# Mutating an antibody Fv against a histidine kinase

The target, a histidine kinase from the Terrabacteria group: MKVRVETIADLNETEIVVRCPERDEEVERVVSALGFFEKAVMARKDGRTFRIPPADIYYFEAVDDKTYVCLRKDVCETTMRLYEIESLFRGSTFLRVNRNTIVDAAKIRSFKSALNGRMEARLENGEAIEISRAYVSALKLMLGGRGK

The starting antibody Fv: VH: DVQLQESGPSLVKPSQTLSLTCSVTGDSITHDEWSWIRKFPGNRLEYMGFVDSSGITDYNPSLKSRISITRDTSKNQYYLDLNSVTTEDTATYYCANLERGYWGQGTLVTVSA VL: DIVLTQSPATLSVTPGNSVSLSCRASQSVNRNLHWYQQKSHESPRLLIKYASTRVSGIPSRFSGSGSGTDFTLSINSVETEDFGMYFCQQDRGDLITFGGGTKLEIK

Here is the predicted structure of the unmutated complex.
Amino acid sequence: MKVRVETIADLNETEIVVRCPERDEEVERVVSALGFFEKAVMARKDGRTFRIPPADIYYFEAVDDKTYVCLRKDVCETTMRLYEIESLFRGSTFLRVNRNTIVDAAKIRSFKSALNGRMEARLENGEAIEISRAYVSALKLMLGGRGK
Amino acid sequence: DVQLQESGPSLVKPSQTLSLTCSVTGDSITHDEWSWIRKFPGNRLEYMGFVDSSGITDYNPSLKSRISITRDTSKNQYYLDLNSVTTEDTATYYCANLERGYWGQGTLVTVSA
Amino acid sequence: DIVLTQSPATLSVTPGNSVSLSCRASQSVNRNLHWYQQKSHESPRLLIKYASTRVSGIPSRFSGSGSGTDFTLSINSVETEDFGMYFCQQDRGDLITFGGGTKLEIK
């Protein structure tokens, strides 16, 4: 896939154009990922509501029937449930990794195997996330994808 | 109102496959995790497995060689197949969304020659 | 697998009195412990989730406490409609498991 950037001084806004011979799955994944930049998660902390860009989010975690948006060093609460988050970020690098956690795979620095078919992921901020055996295959496919 | 209803045969012969359907109304099976649980005579509950919002499945290891959970999102139904049944598989079978506390009414399946 | 042990197996009580039901886990489940009621010929009914959070519509006489391995369901002033089976359930481990149950019956 070729990427080209052209600077045009009179443009009112940045454009992205996808040229393809056919609109296959690879093209649909690219289009979905580009739509990701326009999305934001509304989250609360200390009585204030924040609009959080997806690029700032390391993971979401459900604890005691509440959903937390975990940033590099900060934690906020969202009213979204995990399945809503999955739907919002379909086709992105966000992936369910256990019953209670959705992680941005782009923030994973390294992995190692763990007992009983599980894995441990080390995030760029140093946190460790456990990947349950049910979700290991989907994560490996996302990370081990060929250049399609 | 979310409702779950099991359907399928009440009698299955040994060595056959037990097949059940859970019909869900009031919510989409693409929301949350949807499970099968069974209750044996003597009130012992056993978790069998789930299908999640994305269609990922996992099963009780004791059943893994015999169990399959599938779904049809267009019908808003999910299914249980349990192969090679014996009389020890006689139980009341429930479909459920455990996180939200939604259960079907249960269906008694007897495995008998 | 995480084994949940409920005690007592049967608890006889006169309506109006209070009771406590025990659930112990073979390893820590943090607060991932939930309580169900099941009456004869009915489906399980979720009472308490995450050890202590009462589900909407559940009477205030039901309460839960504990964390880690030792959990309690308390019923203040038992009513005749409360008799039946009570189960605990954990979802901390990869395999969800249930306790063996406590039968609450009229004395």
């Amino acid at each position: 896939m070729k990427v080209r950037v052209e600077t045009i001084a009179d443009l009112n806004e940045t454009e992205i154009v996808v040229r393809c011979p056919e609109r296959d799955e690879e093209v649909e994944r690219v289009v979905s990922a580009l739509g990701f930049f326009e999305k934001a998660v509304m989250a609360r902390k200390d009585g204030r509501t924040f609009r959080i860009p997806p690029a700032d989010i390391y993971y979401f975690e459900a604890v005691d029937d509440k959903t937390y948006v975990c940033l590099r060093k900060d934690v906020c609460e969202t009213t979204m449930r995990l399945y809503e988050i999955e739907s919002l970020f379909r086709g992105s690098t966000f992936l369910r990794v256990n019953r209670n956690t959705i992680v941005d795979a782009a923030k994973i620095r390294s992995f190692k195997s763990a007992l009983n078919g599980r894995m441990e992921a080390r995030l760029e901020n140093g946190e460790a996330i456990e990947i349950s055996r049910a979700y290991v295959s989907a994560l490996k496919l996302m990370l081990g994808g060929r250049g399609k | 109102d979310v409702q779950l209803q099991e359907s399928g045969p009440s009698l299955v012969k040994p060595s056959q496959t037990l097949s059940l359907t859970c019909s869900v109304t009031g919510d989409s099976i693409t929301h949350d995790e949807w499970s099968w649980i069974r209750k044996f005579p003597g009130n012992r509950l056993e978790y069998m497995g789930f299908v999640d919002s994305s269609g990922i499945t996992d099963y009780n290891p004791s059943l893994k060689s015999r169990i399959s959970i599938t779904r049809d999102t267009s019908k808003n139904q999910y299914y249980l197949d349990l192969n090679s049944v014996t009389t020890e598989d006689t139980a009341t079978y429930y479909c459920a969304n455990l996180e939200r506390g939604y259960w079907g009414q249960g269906t008694l399946v007897t495995v008998s020659a | 697998d995480i084994v949940l042990t409920q005690s007592p197996a049967t608890l006889s009580v006169t309506p109006g009195n209070s009771v406590s039901l025990s659930c112990r886990a073979s390893q820590s489940v943090n607060r991932n412990l939930h309580w169900y009621q099941q009456k004869s010929h009915e489906s399980p009914r979720l009472l308490i989730k995450y050890a202590s959070t009462r589900v909407s519509g559940i009477p205030s006489r039901f309460s839960g406490s504990g964390s880690g391995t030792d959990f309690t369901l308390s019923i203040n002033s038992v009513e005749t409609e409360d008799f039946g089976m009570y189960f605990c359930q954990q979802d901390r481990g990869d395999l969800i498991t249930f306790g063996g149950g406590t039968k609450l019956e009229i004395k």

All structures and changes in binding described here are computed predictions, not measurements.

## Mutant 1

The mutations are E to N at position H:33 and N to K at L:30 (H: and L: mark the antibody's heavy and light chains, each numbered sequentially; target residues have no prefix). Predicted affinity improves, and both are carried forward.

In CDR-H1, H:33 trades a salt bridge with R99 for a hydrogen bond to that residue's backbone. L:30 makes no lasting contact in either form. Elsewhere, H:D27 and H:H31 engage R81, H:F50 settles against R99, and close approaches between acids (H:D52 with E86, H:E99 with D65) disappear. Less repulsion may help, though neither mutation can be credited alone.

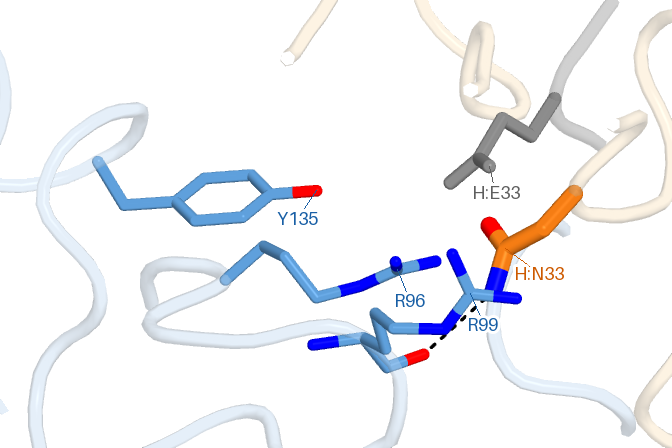
Position H:33 changes from E (gray) to N (orange) beside target residues R96, R99 and Y135 (blue). Only one of the repeated predictions is pictured each time, with dashes for its possible hydrogen bonds; the text follows the consensus of the predictions, so the two can differ.

## Mutant 2

Placed in the best design so far, R to Q at H:100 with Y to L at L:50 seems, in the model, very unfavorable to binding.

H:R100, in CDR-H3, lies near the like-charged R81, which glutamine only grazes. L:Y50 rests against V63 and D64, while the smaller leucine keeps only V63. Any relief of repulsion appears to be outweighed by losing the ring, the arginine or both.

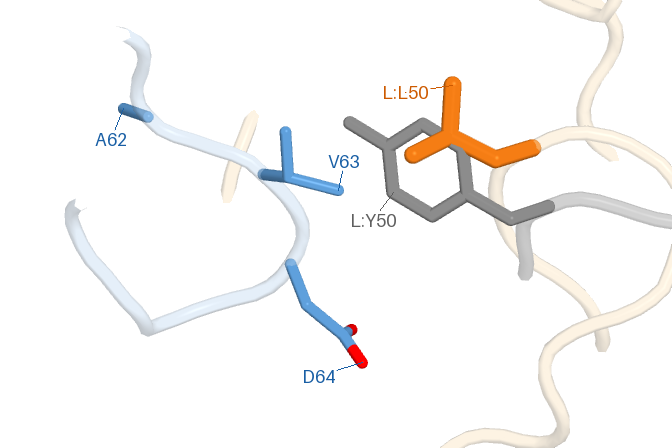
Y to L at L:50, with A62, V63 and D64.

## Mutant 3

Engineered into the best design so far, D to Q at H:32 is predicted to loosen binding greatly.

The aspartate forms a salt bridge with R81, in a target loop. Neutral glutamine hardly reaches that arginine, and the neighboring H:H31 loses its backbone hydrogen bond to it. New packing by H:R100 and L:D94 does not compensate, which suggests that the charge pair matters.

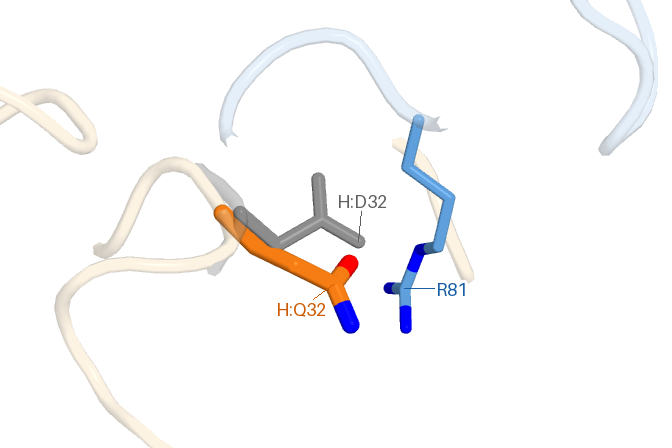
D to Q at H:32, with R81.

## Mutant 4

S to N at H:53, together with R to L at H:100, is a large predicted loss for binding.

In CDR-H2, asparagine keeps the serine's hydrogen bond to E86, adds one to R96 and leans on Y83. Leucine at H:100 has no stable target contact. The richer contacts at H:53 do not explain the loss. Removal of H:R100, shared with mutant 2, is a possible cause.

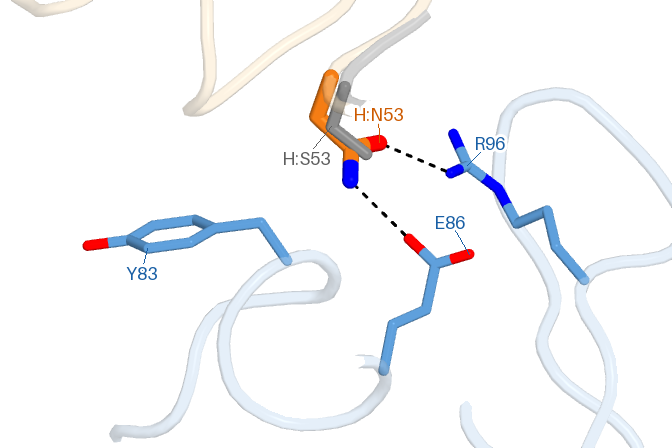
S to N at H:53, with Y83, E86 and R96.

## Mutant 5

Per the model, D to N at H:52 with S to A at H:54 probably impairs recognition of the target severely.

H:D52 hydrogen-bonds to Y135, on a target helix, and H:S54 brushes E86. The mutant cannot be placed reliably on the target, so its contacts are unknown. Although the side chains change little in size, CDR-H2 may depend on the carboxylate or hydroxyl they give up.

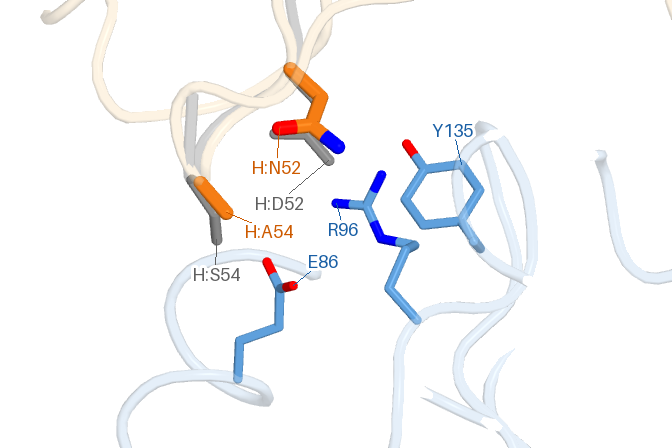
D to N at H:52 and S to A at H:54, overlaid on the earlier design's pose, with E86, R96 and Y135.

## Mutant 6

With D to E at H:58 and L to D at H:98, the modelled interaction with the target is weakened.

Glutamate at H:58 still lies against A134 but loses the salt bridge to R133, perhaps because the longer chain misplaces the charge. H:98, formerly just skimming R99, gains a salt bridge to it, while L:D94 loses its packing on S132. One charge pair need not be worth another.

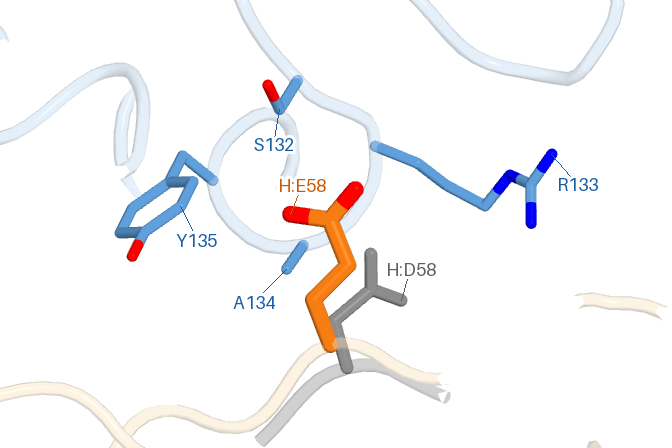
D to E at H:58, with S132, R133, A134 and Y135.

## Mutant 7

For F to W at H:50 with D to M at H:52, predicted affinity is badly compromised.

H:F50 normally sits against R99, and H:D52 bonds to Y135. Again the model finds no dependable binding arrangement. Tryptophan may be too bulky, but this mutant also shares with mutant 5 the removal of H:D52.

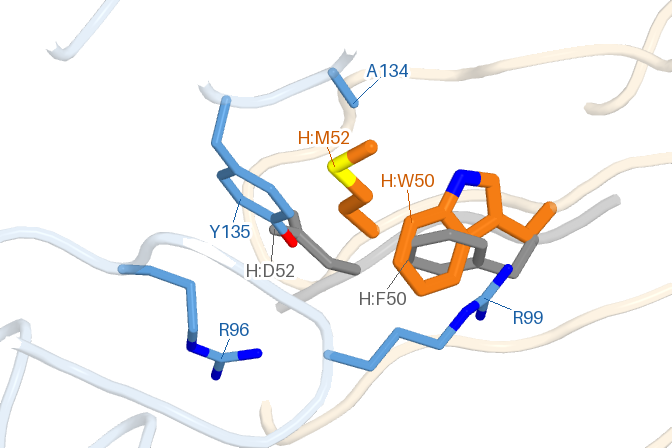
F to W at H:50 and D to M at H:52, with R96, R99, A134 and Y135.

## Mutant 8

R to K at L:92 with G to D at L:93 appears favorable to predicted binding, and this mutant becomes the best design so far.

Neither CDR-L3 position has a persistent contact beforehand. Afterward L:K92 still has none, L:D93 lightly touches R118, and L:D94 loses its hydrogen bond to S132. These contacts explain little, although extra negative charge plausibly suits the surface around R118.

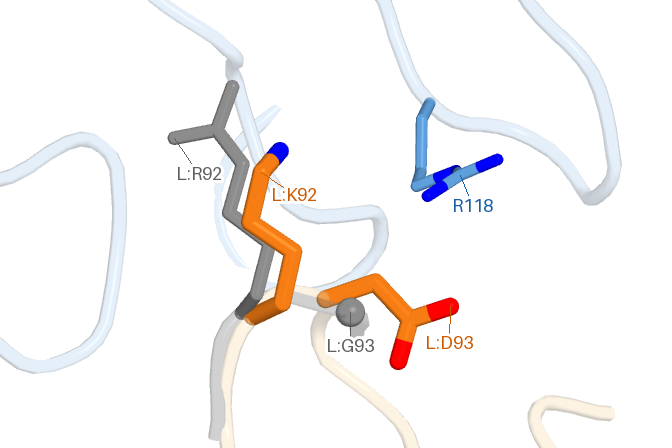
R to K at L:92 and G to D at L:93, with R118.

## Mutant 9

Introducing D to W at L:94 and I to L at L:96 sharply loosens modelled binding.

L:D94 lies against R118 and S132 and forms a salt bridge with R133. Tryptophan retains only R118, whereas leucine at L:96 touches R99 as isoleucine does. H:Y47 gains a hydrogen bond to R99, but H:P61 leaves R133 and L:D93 approaches the like-charged E130. Losing an acid among arginines is a likely cause, though it is not tested alone.

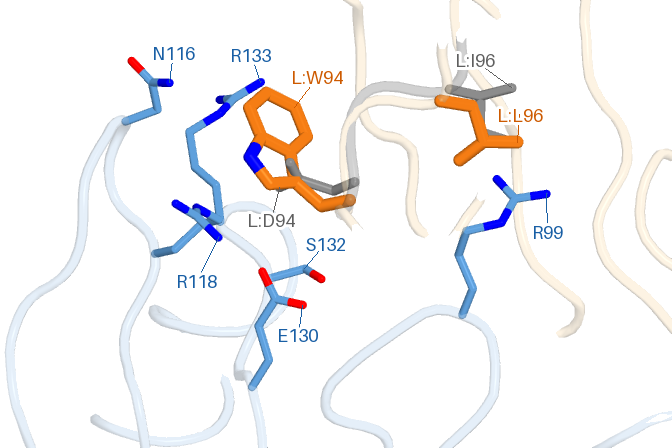
D to W at L:94 and I to L at L:96, with R99, R118, S132 and R133.

## Mutant 10

D to N at H:32 is a loss for computed binding.

Asparagine preserves the shape of aspartate without its charge, so the salt bridge with R81 becomes a hydrogen bond. A new bond from H:S53 to R96 does not make up the difference. Keeping some hold on R81 may be why the penalty is milder than with glutamine.

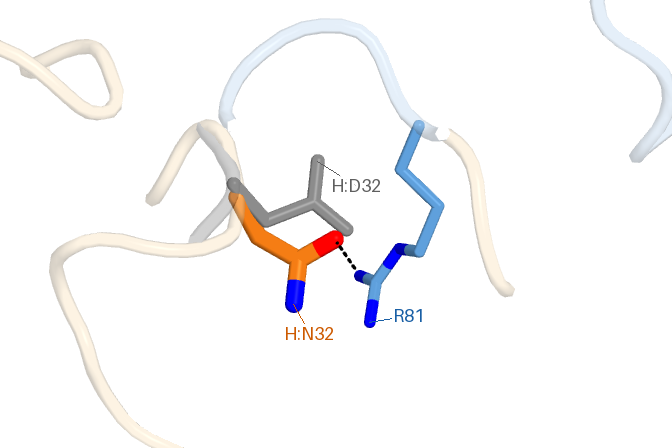
D to N at H:32, with R81.

## Mutant 11

According to the model, N to G at H:33 probably impairs target recognition.

Glycine has no side chain to bond with the R99 backbone, and it may make the loop more flexible. L:D94 gains contacts with S132 and R133, but not enough to offset this. The single mutation supports a useful role for the asparagine introduced in mutant 1.

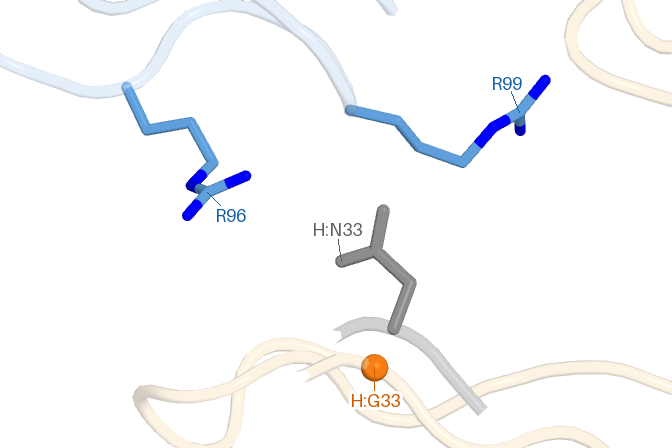
N to G at H:33, with R96 and R99.

## Mutant 12

In the mutant with F to I at H:50 and R to V at H:100, the predicted interaction is much weaker.

Here the phenylalanine ring spans R99 and Y135, while isoleucine reaches only R99. Valine at H:100 has no sustained contact. H:N33 loses its bond to R99 and H:P61 leaves R133, although H:S53 and L:D94 gain hydrogen bonds. Every replacement of H:R100 so far fares badly despite removing a like-charge approach, but each comes with a second mutation.

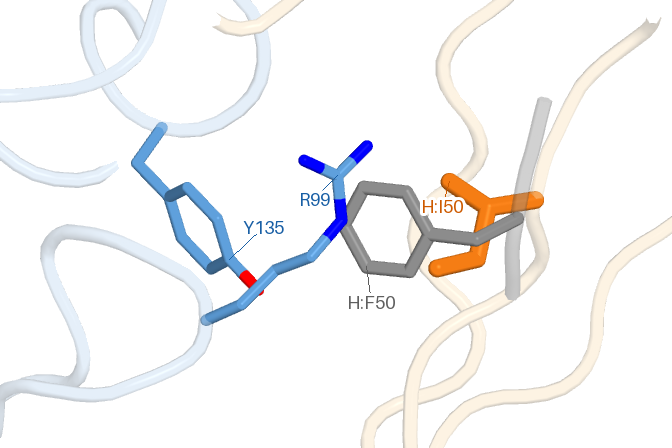
F to I at H:50, with R99 and Y135.

## Mutant 13

With T to W at H:30 and I to Q at L:96, expected affinity is heavily compromised.

H:T30 only skirts Y83, and L:I96 rests on R99. No trustworthy complex emerges for the mutant. Crowding near Y83 or loss of nonpolar packing at R99 could be responsible, and the two cannot be separated.

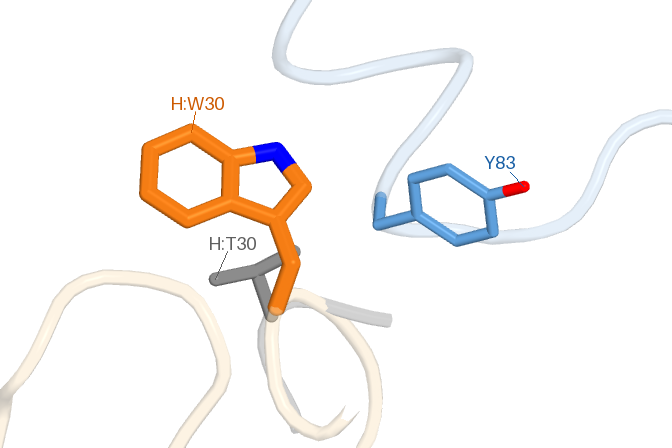
T to W at H:30, overlaid on the earlier design's pose, with Y83.

## Mutant 14

D to E at H:32 seems largely inconsequential for predicted binding, and the best design so far keeps its aspartate.

Glutamate maintains the salt bridge with R81. H:H31 exchanges its bond to R81 for one to Y83, H:S53 bonds to R96, and H:R100 pairs with D65. Since both acids outperform both amides at H:32, charge appears to matter more than length.

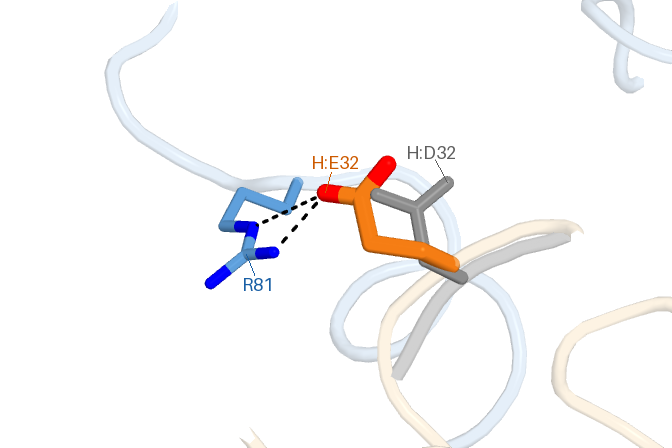
D to E at H:32, with R81.

## Mutant 15

Built into the best design so far, L to N at L:95 tightens predicted binding and is kept.

Leucine makes no regular contact, and asparagine only just meets R133, so the benefit is probably indirect. L:K92 gains a salt bridge with E130. L:D94 gives up its salt bridge with R133 but packs against it and hydrogen-bonds to S132, while L:K49 loses its packing on D64. The polar residue may let CDR-L3 sit more favorably.

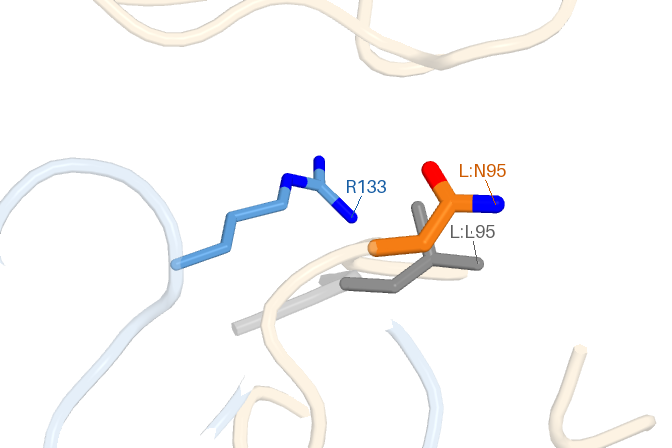
L to N at L:95, with R133.

## The resulting design

Mutant 15 is the best overall, with a confidently modelled interface and far better predicted binding than the start. It carries E to N at H:33, N to K at L:30, R to K at L:92, G to D at L:93 and L to N at L:95.

Its sequences: VH: DVQLQESGPSLVKPSQTLSLTCSVTGDSITHDNWSWIRKFPGNRLEYMGFVDSSGITDYNPSLKSRISITRDTSKNQYYLDLNSVTTEDTATYYCANLERGYWGQGTLVTVSA VL: DIVLTQSPATLSVTPGNSVSLSCRASQSVKRNLHWYQQKSHESPRLLIKYASTRVSGIPSRFSGSGSGTDFTLSINSVETEDFGMYFCQQDKDDNITFGGGTKLEIK

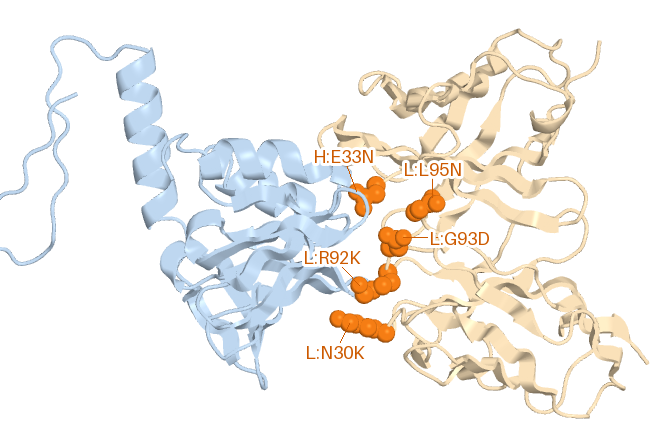
The whole final complex, with the target pale blue, the antibody pale orange and side chains that differ from the start as orange spheres.

## What this target wants

The predictions favor acids placed against the target's arginines. The clearest case is D or E at H:32, facing R81. Aspartates at H:58 by R133, and at L:93 and L:94 by R118, fit this pattern, though they are tested only in double mutants.

Around R99 and Y135, the favored set is N at H:33 for the backbone hydrogen bond, F at H:50 for packing and D at H:52 for the tyrosine. In CDR-L3, polar N is preferred to L at L:95, and K at L:92 can then pair with E130.

The model argues against a neutral amide at H:32 and glycine at H:33. With less certainty, it disfavors tryptophan at H:30, H:50 or L:94, and replacing H:D52, H:R100, L:Y50 or L:I96. Adding a contact or removing an apparent repulsion does not by itself ensure better predicted binding.